# Designing a minibinder against a MerR-type helix-turn-helix protein

The target is an HTH merR-type domain-containing protein, possibly represented here by a single domain. The site is an arginine-rich surface with exposed aromatic side chains, formed by helices and a neighbouring loop. All structures and outcomes below are model predictions, untested by experiment.

Target sequence: MPIQINGQKFYRTKEALDKIGISRPTWFRWVRDNVVEDVKHTDRRGWRLFTDDDIQRLSNFANSVQIKPEQKELNLNR

The starting design is a helical minibinder of 90 residues: SNRDDLEFLYNMFLEEVEKPARRDPELSRAARRIRSIGRLWLQGKISAVEMARRLLEIAREYSGDEDLRDGIEDIAKAVDAAEAAAEASQ

Modelled complex:
């Protein structure tokens, strides 16, 4: 369930990652390797909060990785 | 490998918990327990299955913290995947 803070909608990590379609280890690797920017918002405790813009940005990145087939030349090994 | 992926997930989740733990005494206790349990696993003193069991007890104790529960459940799923893979290679 998304949450509302000052009229802005946020998602907690599990729901955000489900919408993006990636696993938690994949998310952690992306941030650790600096291939995506981490989210900029946290709740009062310090847990990450994802915006719709964050989800779109990360979904776009996920799709770009899937569209870049590094193994096309291997199809010629038939 | 599943083992390397599990260790990575555990370490990164512990780091994720330790940030809010700086502001919250209950999460600080949870983070210390998670760290202690993971150390036992990494030292070979408990199995991954036993680590998952103990972490899930923490998730139940902190049932109002959705983020803590969800991260622990992902670790437990990774443990199940690693155990299934090991059994399949027998």
């Amino acid at each position: 369930m998304p949450i509302q803070i000052n009229g802005q909608k946020f998602y907690r990590t599990k729901e955000a990652l489900d919408k993006i379609g990636i696993s938690r280890p994949t998310w952690f690797r992306w941030v650790r390797d600096n291939v995506v920017e981490d989210v900029k918002h946290t709740d009062r405790r310090g847990w990450r909060l994802f915006t719709d813009d964050d989800i779109q940005r990360l979904s776009n990145f996920a799709n770009s990785v899937q569209i870049k087939p590094e193994q096309k030349e291997l199809n010629l090994n038939r | 490998s599943n083992r390397d992926d599990l260790e990575f997930l555990y370490n990164m989740f512990l780091e994720e918990v330790e940030k809010p733990a700086r502001r919250d005494p209950e999460l600080s206790r949870a983070a210390r327990r998670i760290r202690s349990i993971g150390r036992l696993w990494l030292q070979g003193k408990i199995s991954a299955v036993e680590m998952a069991r103990r972490l899930l007890e923490i998730a139940r104790e902190y049932s109002g913290d959705e983020d803590l529960r969800d991260g622990i459940e992902d670790i437990a799923k990774a443990v199940d995947a690693a155990e299934a893979a090991a059994e399949a290679s027998q």

The target's helices present Lys14, Arg24, Pro25, Phe28, Arg29 and Arg32, while its loops present Arg12 and the stretch from Thr42 to Arg48. The binder meets them mainly with helices 1 and 4. Substitutions are always in the binder, and each variant is built on the running best and compared with it.

## Helix 1 and the target's Phe28

The first variant is L9F + W41F. The binder's Leu9 rests against the target's Arg24, Pro25 and Phe28, while its Trp41, in helix 2, has no lasting contact with the target. Predicted binding is stronger, and the variant becomes the running best, carrying both substitutions forward. The new Phe9 meets the same residues as the leucine, and Phe41 stays off the interface. An aromatic ring may cover the proline and phenylalanine more fully, but W41F could act through the binder's fold, so neither substitution can take the credit.

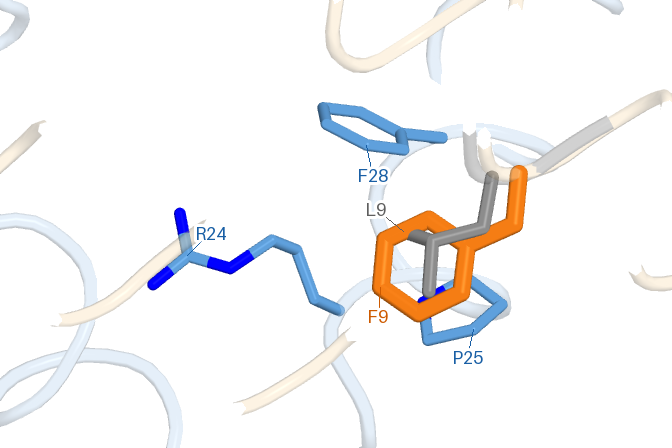
L9F beside the target's Arg24, Pro25 and Phe28, with the old side chain in gray, the new one in orange and target residues in blue. The close-ups each come from a single predicted structure, whose polar contacts are dashed; the text follows the consensus of the predictions, so the two can differ.

E16P replaces a helix 1 glutamate that forms salt bridges with the target's Arg24 and Arg48 and lies against its Phe28 and Trp47. Predicted affinity falls sharply. The binder cannot be placed with confidence, so there are no new contacts to read. Proline lacks the amide hydrogen that a helix needs, and it probably distorts the binder's main contact helix.

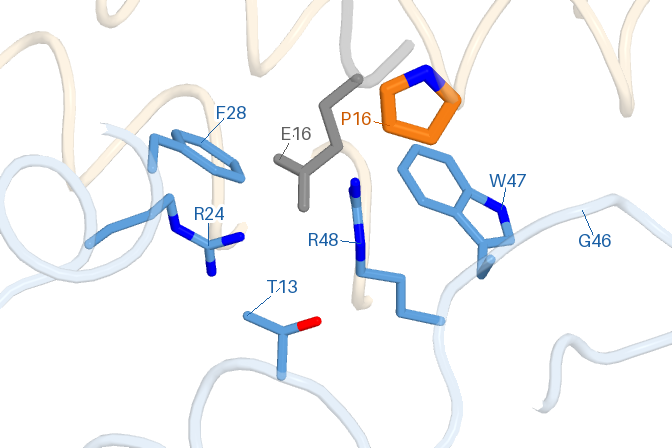
E16P with the target's Arg24, Phe28, Trp47 and Arg48.

F13A + E15L alters two helix 1 residues that only graze the target, Phe13 at its Phe28 and Glu15 at its Arg32. Predicted binding is much weaker, and no reliable arrangement of the complex emerges. Such light contacts do not explain the loss. The binder's Phe13 may support its own helix packing, though the two substitutions cannot be separated.

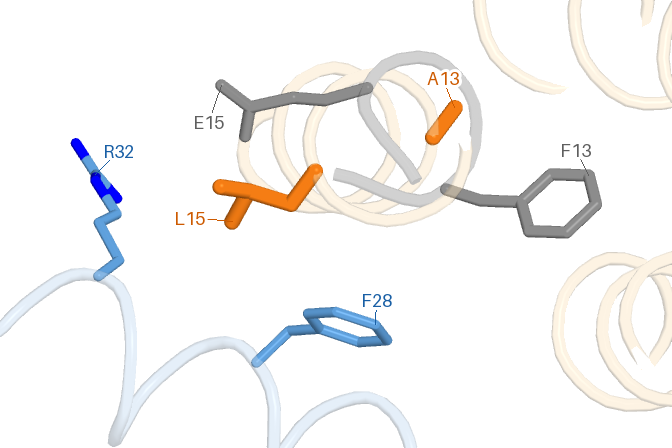
F13A + E15L with the target's Phe28 and Arg32.

## Helices 1 and 4 and the loop between helices 3 and 4

G71A adds a methyl group in helix 4, where the glycine just brushes the target's Arg24. Predicted affinity falls. Ala71 touches that arginine just as lightly, but the binder's Leu27 leaves the target's Arg45, and its Asp65 loses both packing and a hydrogen bond with the target's Trp47. Even a small side chain here may shift how the binder sits.

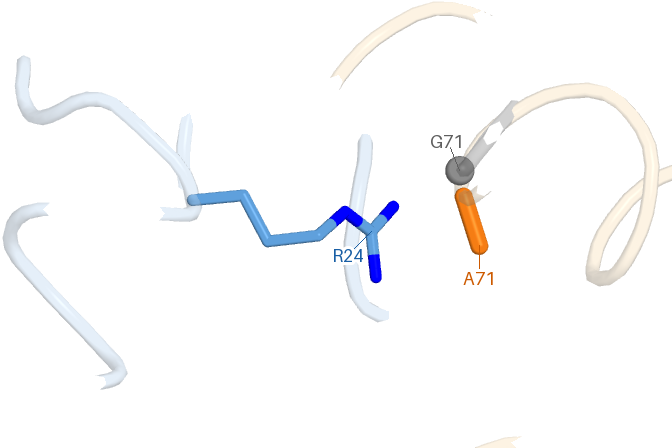
G71A next to the target's Arg24.

F8Y + F9Y puts hydroxyls on neighbouring rings. The binder's Phe8 lies on the target's Phe28 and Arg29, and its Phe9 on the target's Arg24, Pro25 and Phe28. The result is weaker predicted binding. Both tyrosines lose the target's Phe28 while keeping their other partners, and the binder's Glu16 loses its salt bridge to the target's Arg48. Hydroxyls are costly to bury and may draw the rings away from this nonpolar patch.

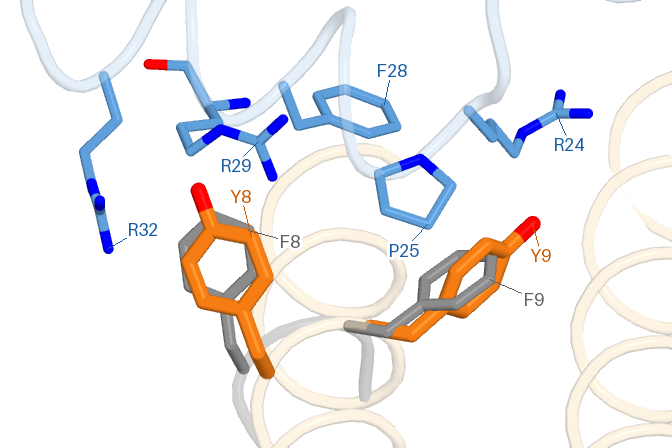
F8Y + F9Y among the target's Arg24, Pro25, Phe28, Arg29 and Arg32.

In F13R + D65N, the binder's Phe13 is again the ring that skims the target's Phe28. Its Asp65, a loop residue, pairs with the target's Arg45 and both hydrogen-bonds to and leans on the target's Trp47. Predicted affinity drops steeply, leaving no trustworthy model of the complex. Either substitution could be responsible, but this is the second large loss to involve Phe13, which hints that its hydrophobic ring matters.

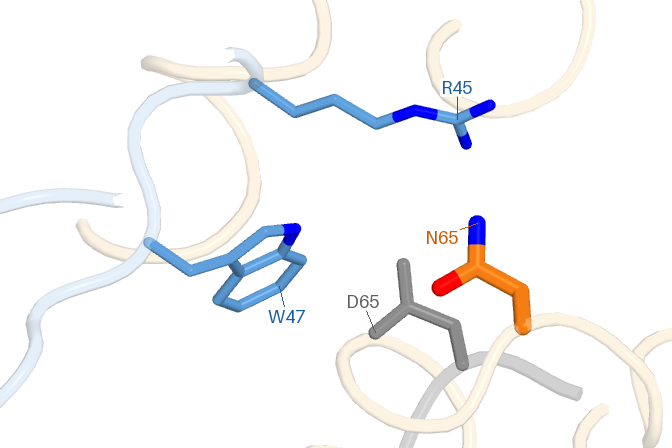
D65N with the target's Arg45 and Trp47.

E16G + D65E changes two acidic residues. The binder's Glu16 spans the target's Arg24, Phe28, Trp47 and Arg48, and its Asp65 holds the target's Arg45 and Trp47. Predicted binding is far weaker. Gly16 hardly reaches the target's Trp47 and Arg48, while Glu65 keeps only the salt bridge to Arg45, and the binder's Leu27 slips off that arginine. Glycine, like proline, favors helices poorly, so a loosened helix 1 is a plausible cause, although D65E may contribute.

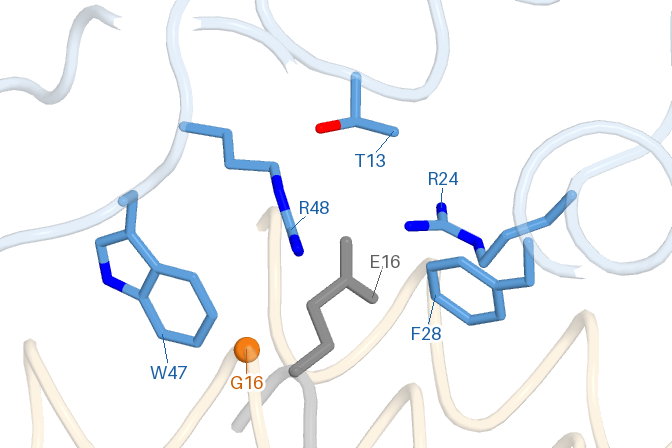
E16G with the target's Arg24, Phe28, Trp47 and Arg48.

F8I + D70E swaps the ring that covers the target's Phe28 and Arg29, and lengthens a helix 4 aspartate that rests on the target's Lys14. A large fall in predicted affinity follows. Glu70 keeps the lysine contact, but Ile8 gives up both former partners and meets the target's Arg32 instead. The contacts point toward position 8, where a branched side chain may be a poor stand-in for a flat ring, but this variant does not isolate it.

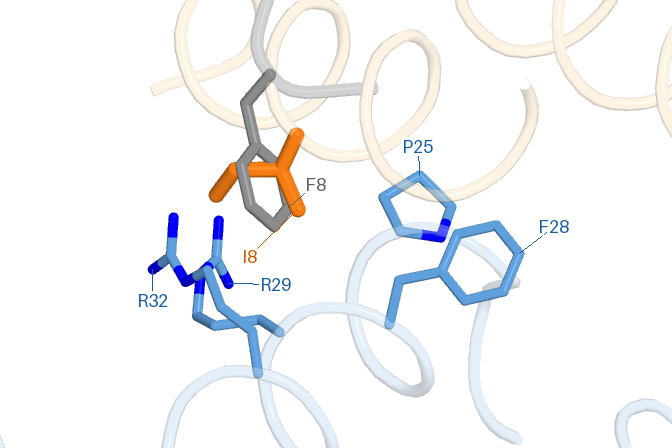
F8I with the target's Pro25, Phe28, Arg29 and Arg32.

D74K reverses the charge of a helix 4 aspartate that, in the running best, forms salt bridges with the target's Lys14 and Arg24 and also packs against that arginine. Predicted binding weakens greatly, and the binder's position becomes uncertain. A lysine facing these positive side chains probably turns attraction into repulsion.

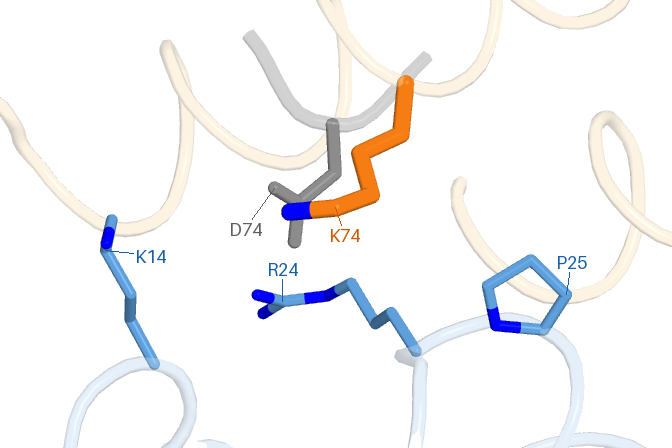
D74K with the target's Lys14, Arg24 and Pro25.

## Around the target's Arg45 and Trp47 loop

P20V replaces a proline late in helix 1 that sits against the target's Arg45, Gly46 and Trp47. Predicted affinity rises, and this variant becomes the running best, adding P20V to L9F + W41F. Val20 keeps the same partners. Nearby, the binder's Asp24 now packs against the target's Arg45, and its Glu26 gains a salt bridge to it. In exchange, the binder's Glu16 lets go of the target's Arg24 and Phe28, and its Val17 leaves the target's Trp47. Valine restores a backbone amide hydrogen while staying compact and nonpolar, which may let the end of the helix settle around the target's loop.

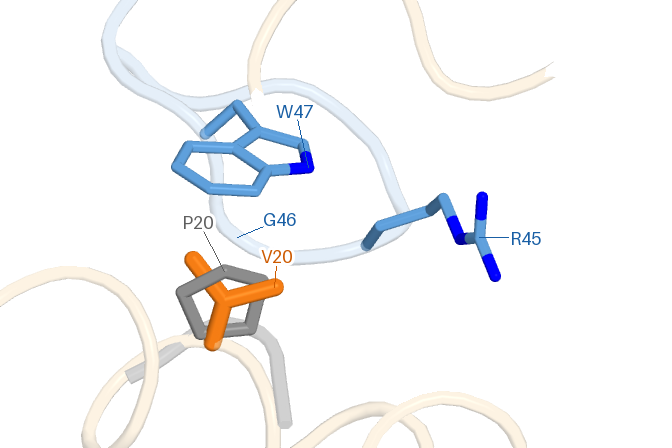
P20V against the target's Arg45, Gly46 and Trp47.

R29E reverses the charge of the binder's own Arg29, a helix 2 residue with no persistent target contact. Predicted binding is essentially unchanged, and the substitution is not kept. Glu29 also stays clear of the target, although a salt bridge appears between the binder's Asp74 and the target's Lys14. Extra negative charge away from the interface seems to offer little.

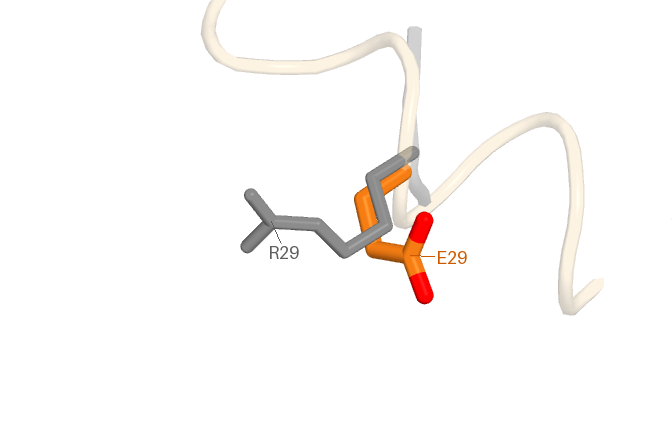
R29E, with no target residue near enough to be drawn.

D67S shortens a helix 4 aspartate that packs against the target's Arg12 and Trp47, forms a salt bridge with that arginine, and lies close to the target's negatively charged Asp43. Predicted affinity holds level, so the running best stands. Ser67 hydrogen-bonds to the arginine and still touches the tryptophan. Losing the salt bridge may be offset by relief from the like-charge repulsion.

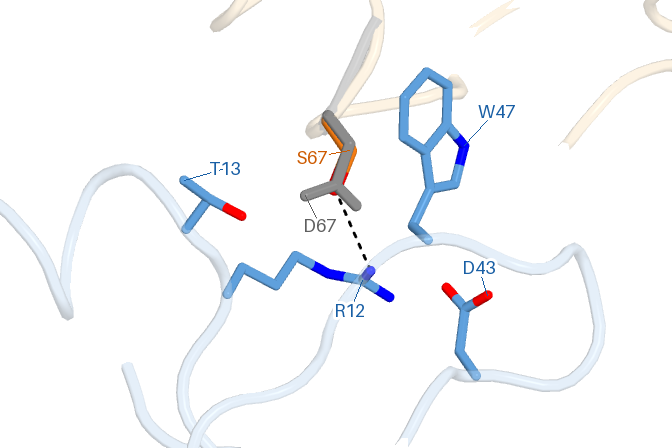
D67S with the target's Arg12, Asp43 and Trp47.

R23Q removes the charge from a helix 1 arginine that hydrogen-bonds to the target's Thr42 and lies over its Gly46. There is no clear change in predicted binding, and Arg23 stays in the binder. Gln23 makes only glancing contact with the target's Arg44, Arg45 and Gly46. The lost hydrogen bond is probably worth little at this edge, where water can replace it.

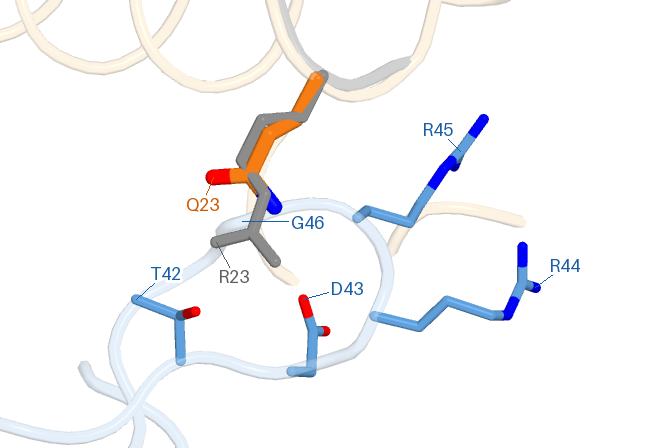
R23Q beside the target's loop from Thr42 to Gly46.

D65K puts a positive charge in place of the aspartate that engages the target's Arg45 and Trp47. Predicted affinity stays about the same, and the variant is set aside. Lys65 loses those interactions and sits near the arginine's like charge. The links from the binder's Arg23 to the target's Thr42, and from its Glu26 to the target's Arg45, also disappear. The contacts do not explain this tolerance. It casts suspicion on F13R and E16G for the earlier losses involving position 65, although those variants lacked Val20.

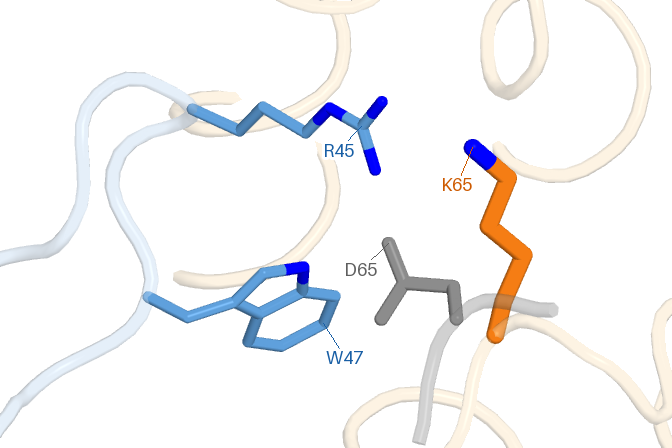
D65K with the target's Arg45 and Trp47.

## The face along the target's Arg24 and Phe28

F8Y, this time alone, changes a ring that now lies across the target's Phe28, Arg29 and Arg32. Predicted binding is weaker. Tyr8 hydrogen-bonds to the backbone of the target's Phe28 and Arg29, but packs only against the latter. The new polar bonds apparently fail to repay the lost nonpolar contact, and F8Y could account for at least part of the loss with F8Y + F9Y.

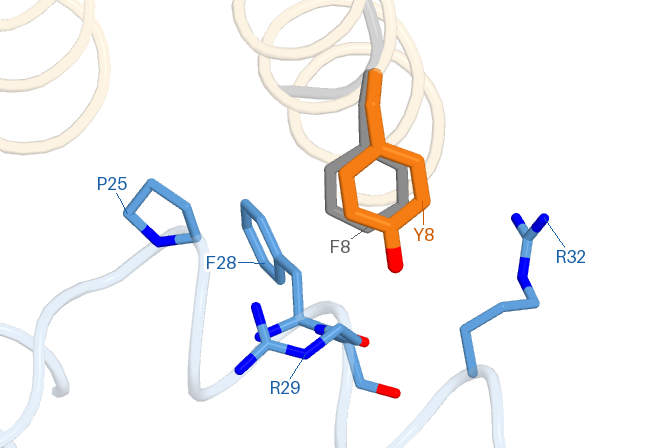
F8Y with the target's Pro25, Phe28, Arg29 and Arg32.

F8L + L27Y replaces the same ring along with a helix 2 leucine that rests on the target's Arg45 and Trp47. Down goes the predicted affinity. Tyr27 keeps both partners and adds a hydrogen bond to the arginine, while Leu8 retains the target's Arg29 and Arg32 but misses its Phe28. The binder's Phe13 also leaves that ring, and its Asp65 leaves the target's Trp47, despite new contacts from the binder's Met12, Glu16 and Val17. Neither substitution is isolated, but lost packing on the target's Phe28 recurs with every replacement of Phe8.

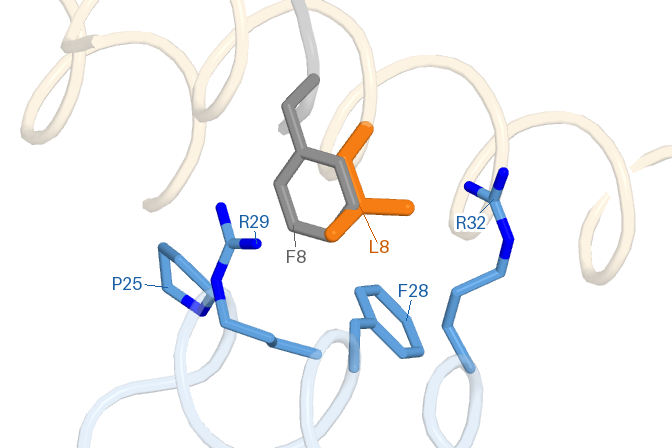
F8L with the target's Pro25, Phe28, Arg29 and Arg32.

G71D places an acid where the glycine lightly touches the target's Arg24. Predicted binding weakens. Asp71 does pack against the arginine and form a salt bridge with it, but the binder's Phe13 loses the target's Phe28 as its Glu16 gains that contact. With alanine also unfavorable, the likely explanation is that helix 4 needs the close approach that glycine allows.

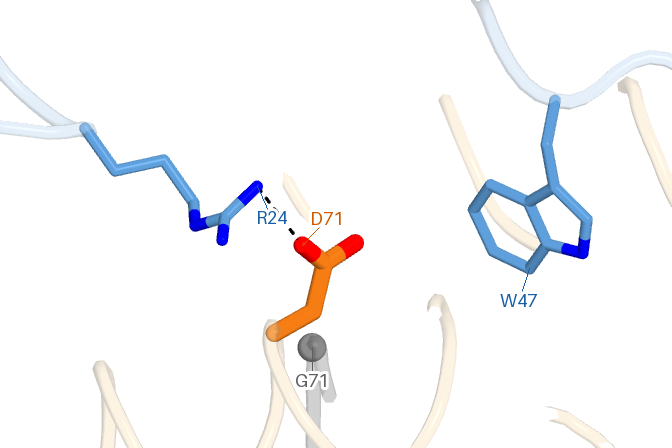
G71D with the target's Arg24 and Trp47.

E16F + R23K changes the glutamate, now packed on the target's Trp47 and paired with its Arg48, and the arginine that reaches the target's Thr42 and Gly46. Predicted affinity barely moves, and neither substitution is carried forward. Phe16 lies against the target's Phe28, Val31 and Arg48, Lys23 only skirts the target's loop, and the binder's Leu68 loses the target's Trp47. New hydrophobic packing may balance the lost polar contacts.

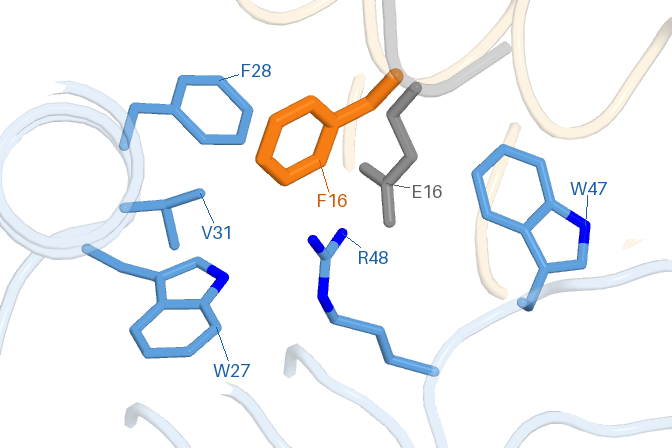
E16F among the target's Trp27, Phe28, Val31, Trp47 and Arg48.

E16K reverses the charge of that same glutamate beside the target's Trp47 and Arg48. Predicted binding is comparable, so the running best remains. Lys16 keeps the tryptophan contact and hydrogen-bonds to the backbone of the target's Gly46, despite sitting near the positive Arg48. Taken together, the variants at position 16 suggest that a sizeable, helix-compatible side chain matters more than charge, with the caveat that proline and glycine were tried before P20V.

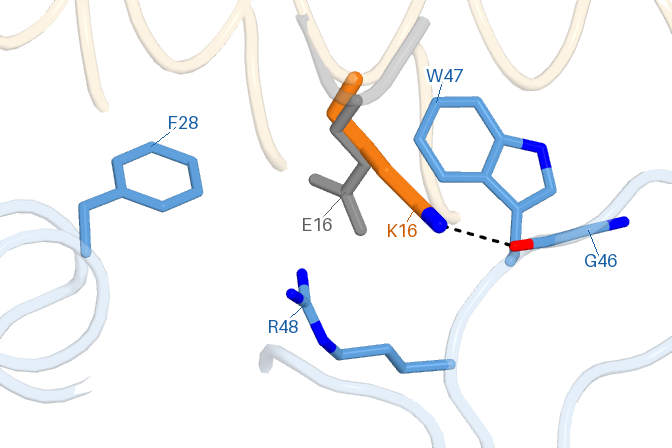
E16K with the target's Phe28, Gly46, Trp47 and Arg48.

## What the target wants from a binder

The overall best design carries L9F + W41F + P20V. Its predicted binding is much stronger than that of the starting design, and its interface is modelled with confidence.

Final sequence: SNRDDLEFFYNMFLEEVEKVARRDPELSRAARRIRSIGRLFLQGKISAVEMARRLLEIAREYSGDEDLRDGIEDIAKAVDAAEAAAEASQ

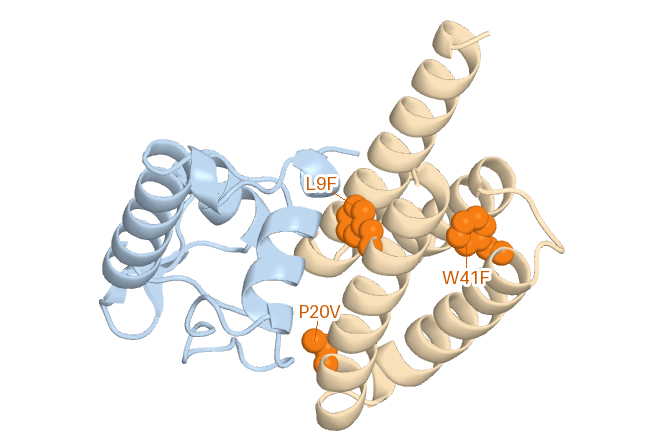
The final complex, with the target in pale blue, the binder in pale orange and the side chains that differ from the start as orange spheres.

The predictions favor a hydrophobic helix face over the target's Phe28, made of the binder's Phe8, Phe9, Met12 and Phe13. Phenylalanine is preferred at position 8, while the evidence for positions 9 and 13 comes only from paired substitutions. At the target's Arg45, Gly46 and Trp47, they favor valine over proline at binder position 20, with Leu27 packing alongside and Asp24 and Glu26 pairing with the arginine. On helix 4, they favor glycine at position 71 and an acid at position 74, facing the target's Arg24.

Binder positions 16, 23, 65 and 67 appear more forgiving, since each can lose a salt bridge or hydrogen bond with little change in predicted affinity. The predictions argue against proline, and probably glycine, at position 16, against positive charge at position 74, and against adding a side chain at position 71. They also discourage giving up packing on the target's Phe28 for a new polar contact.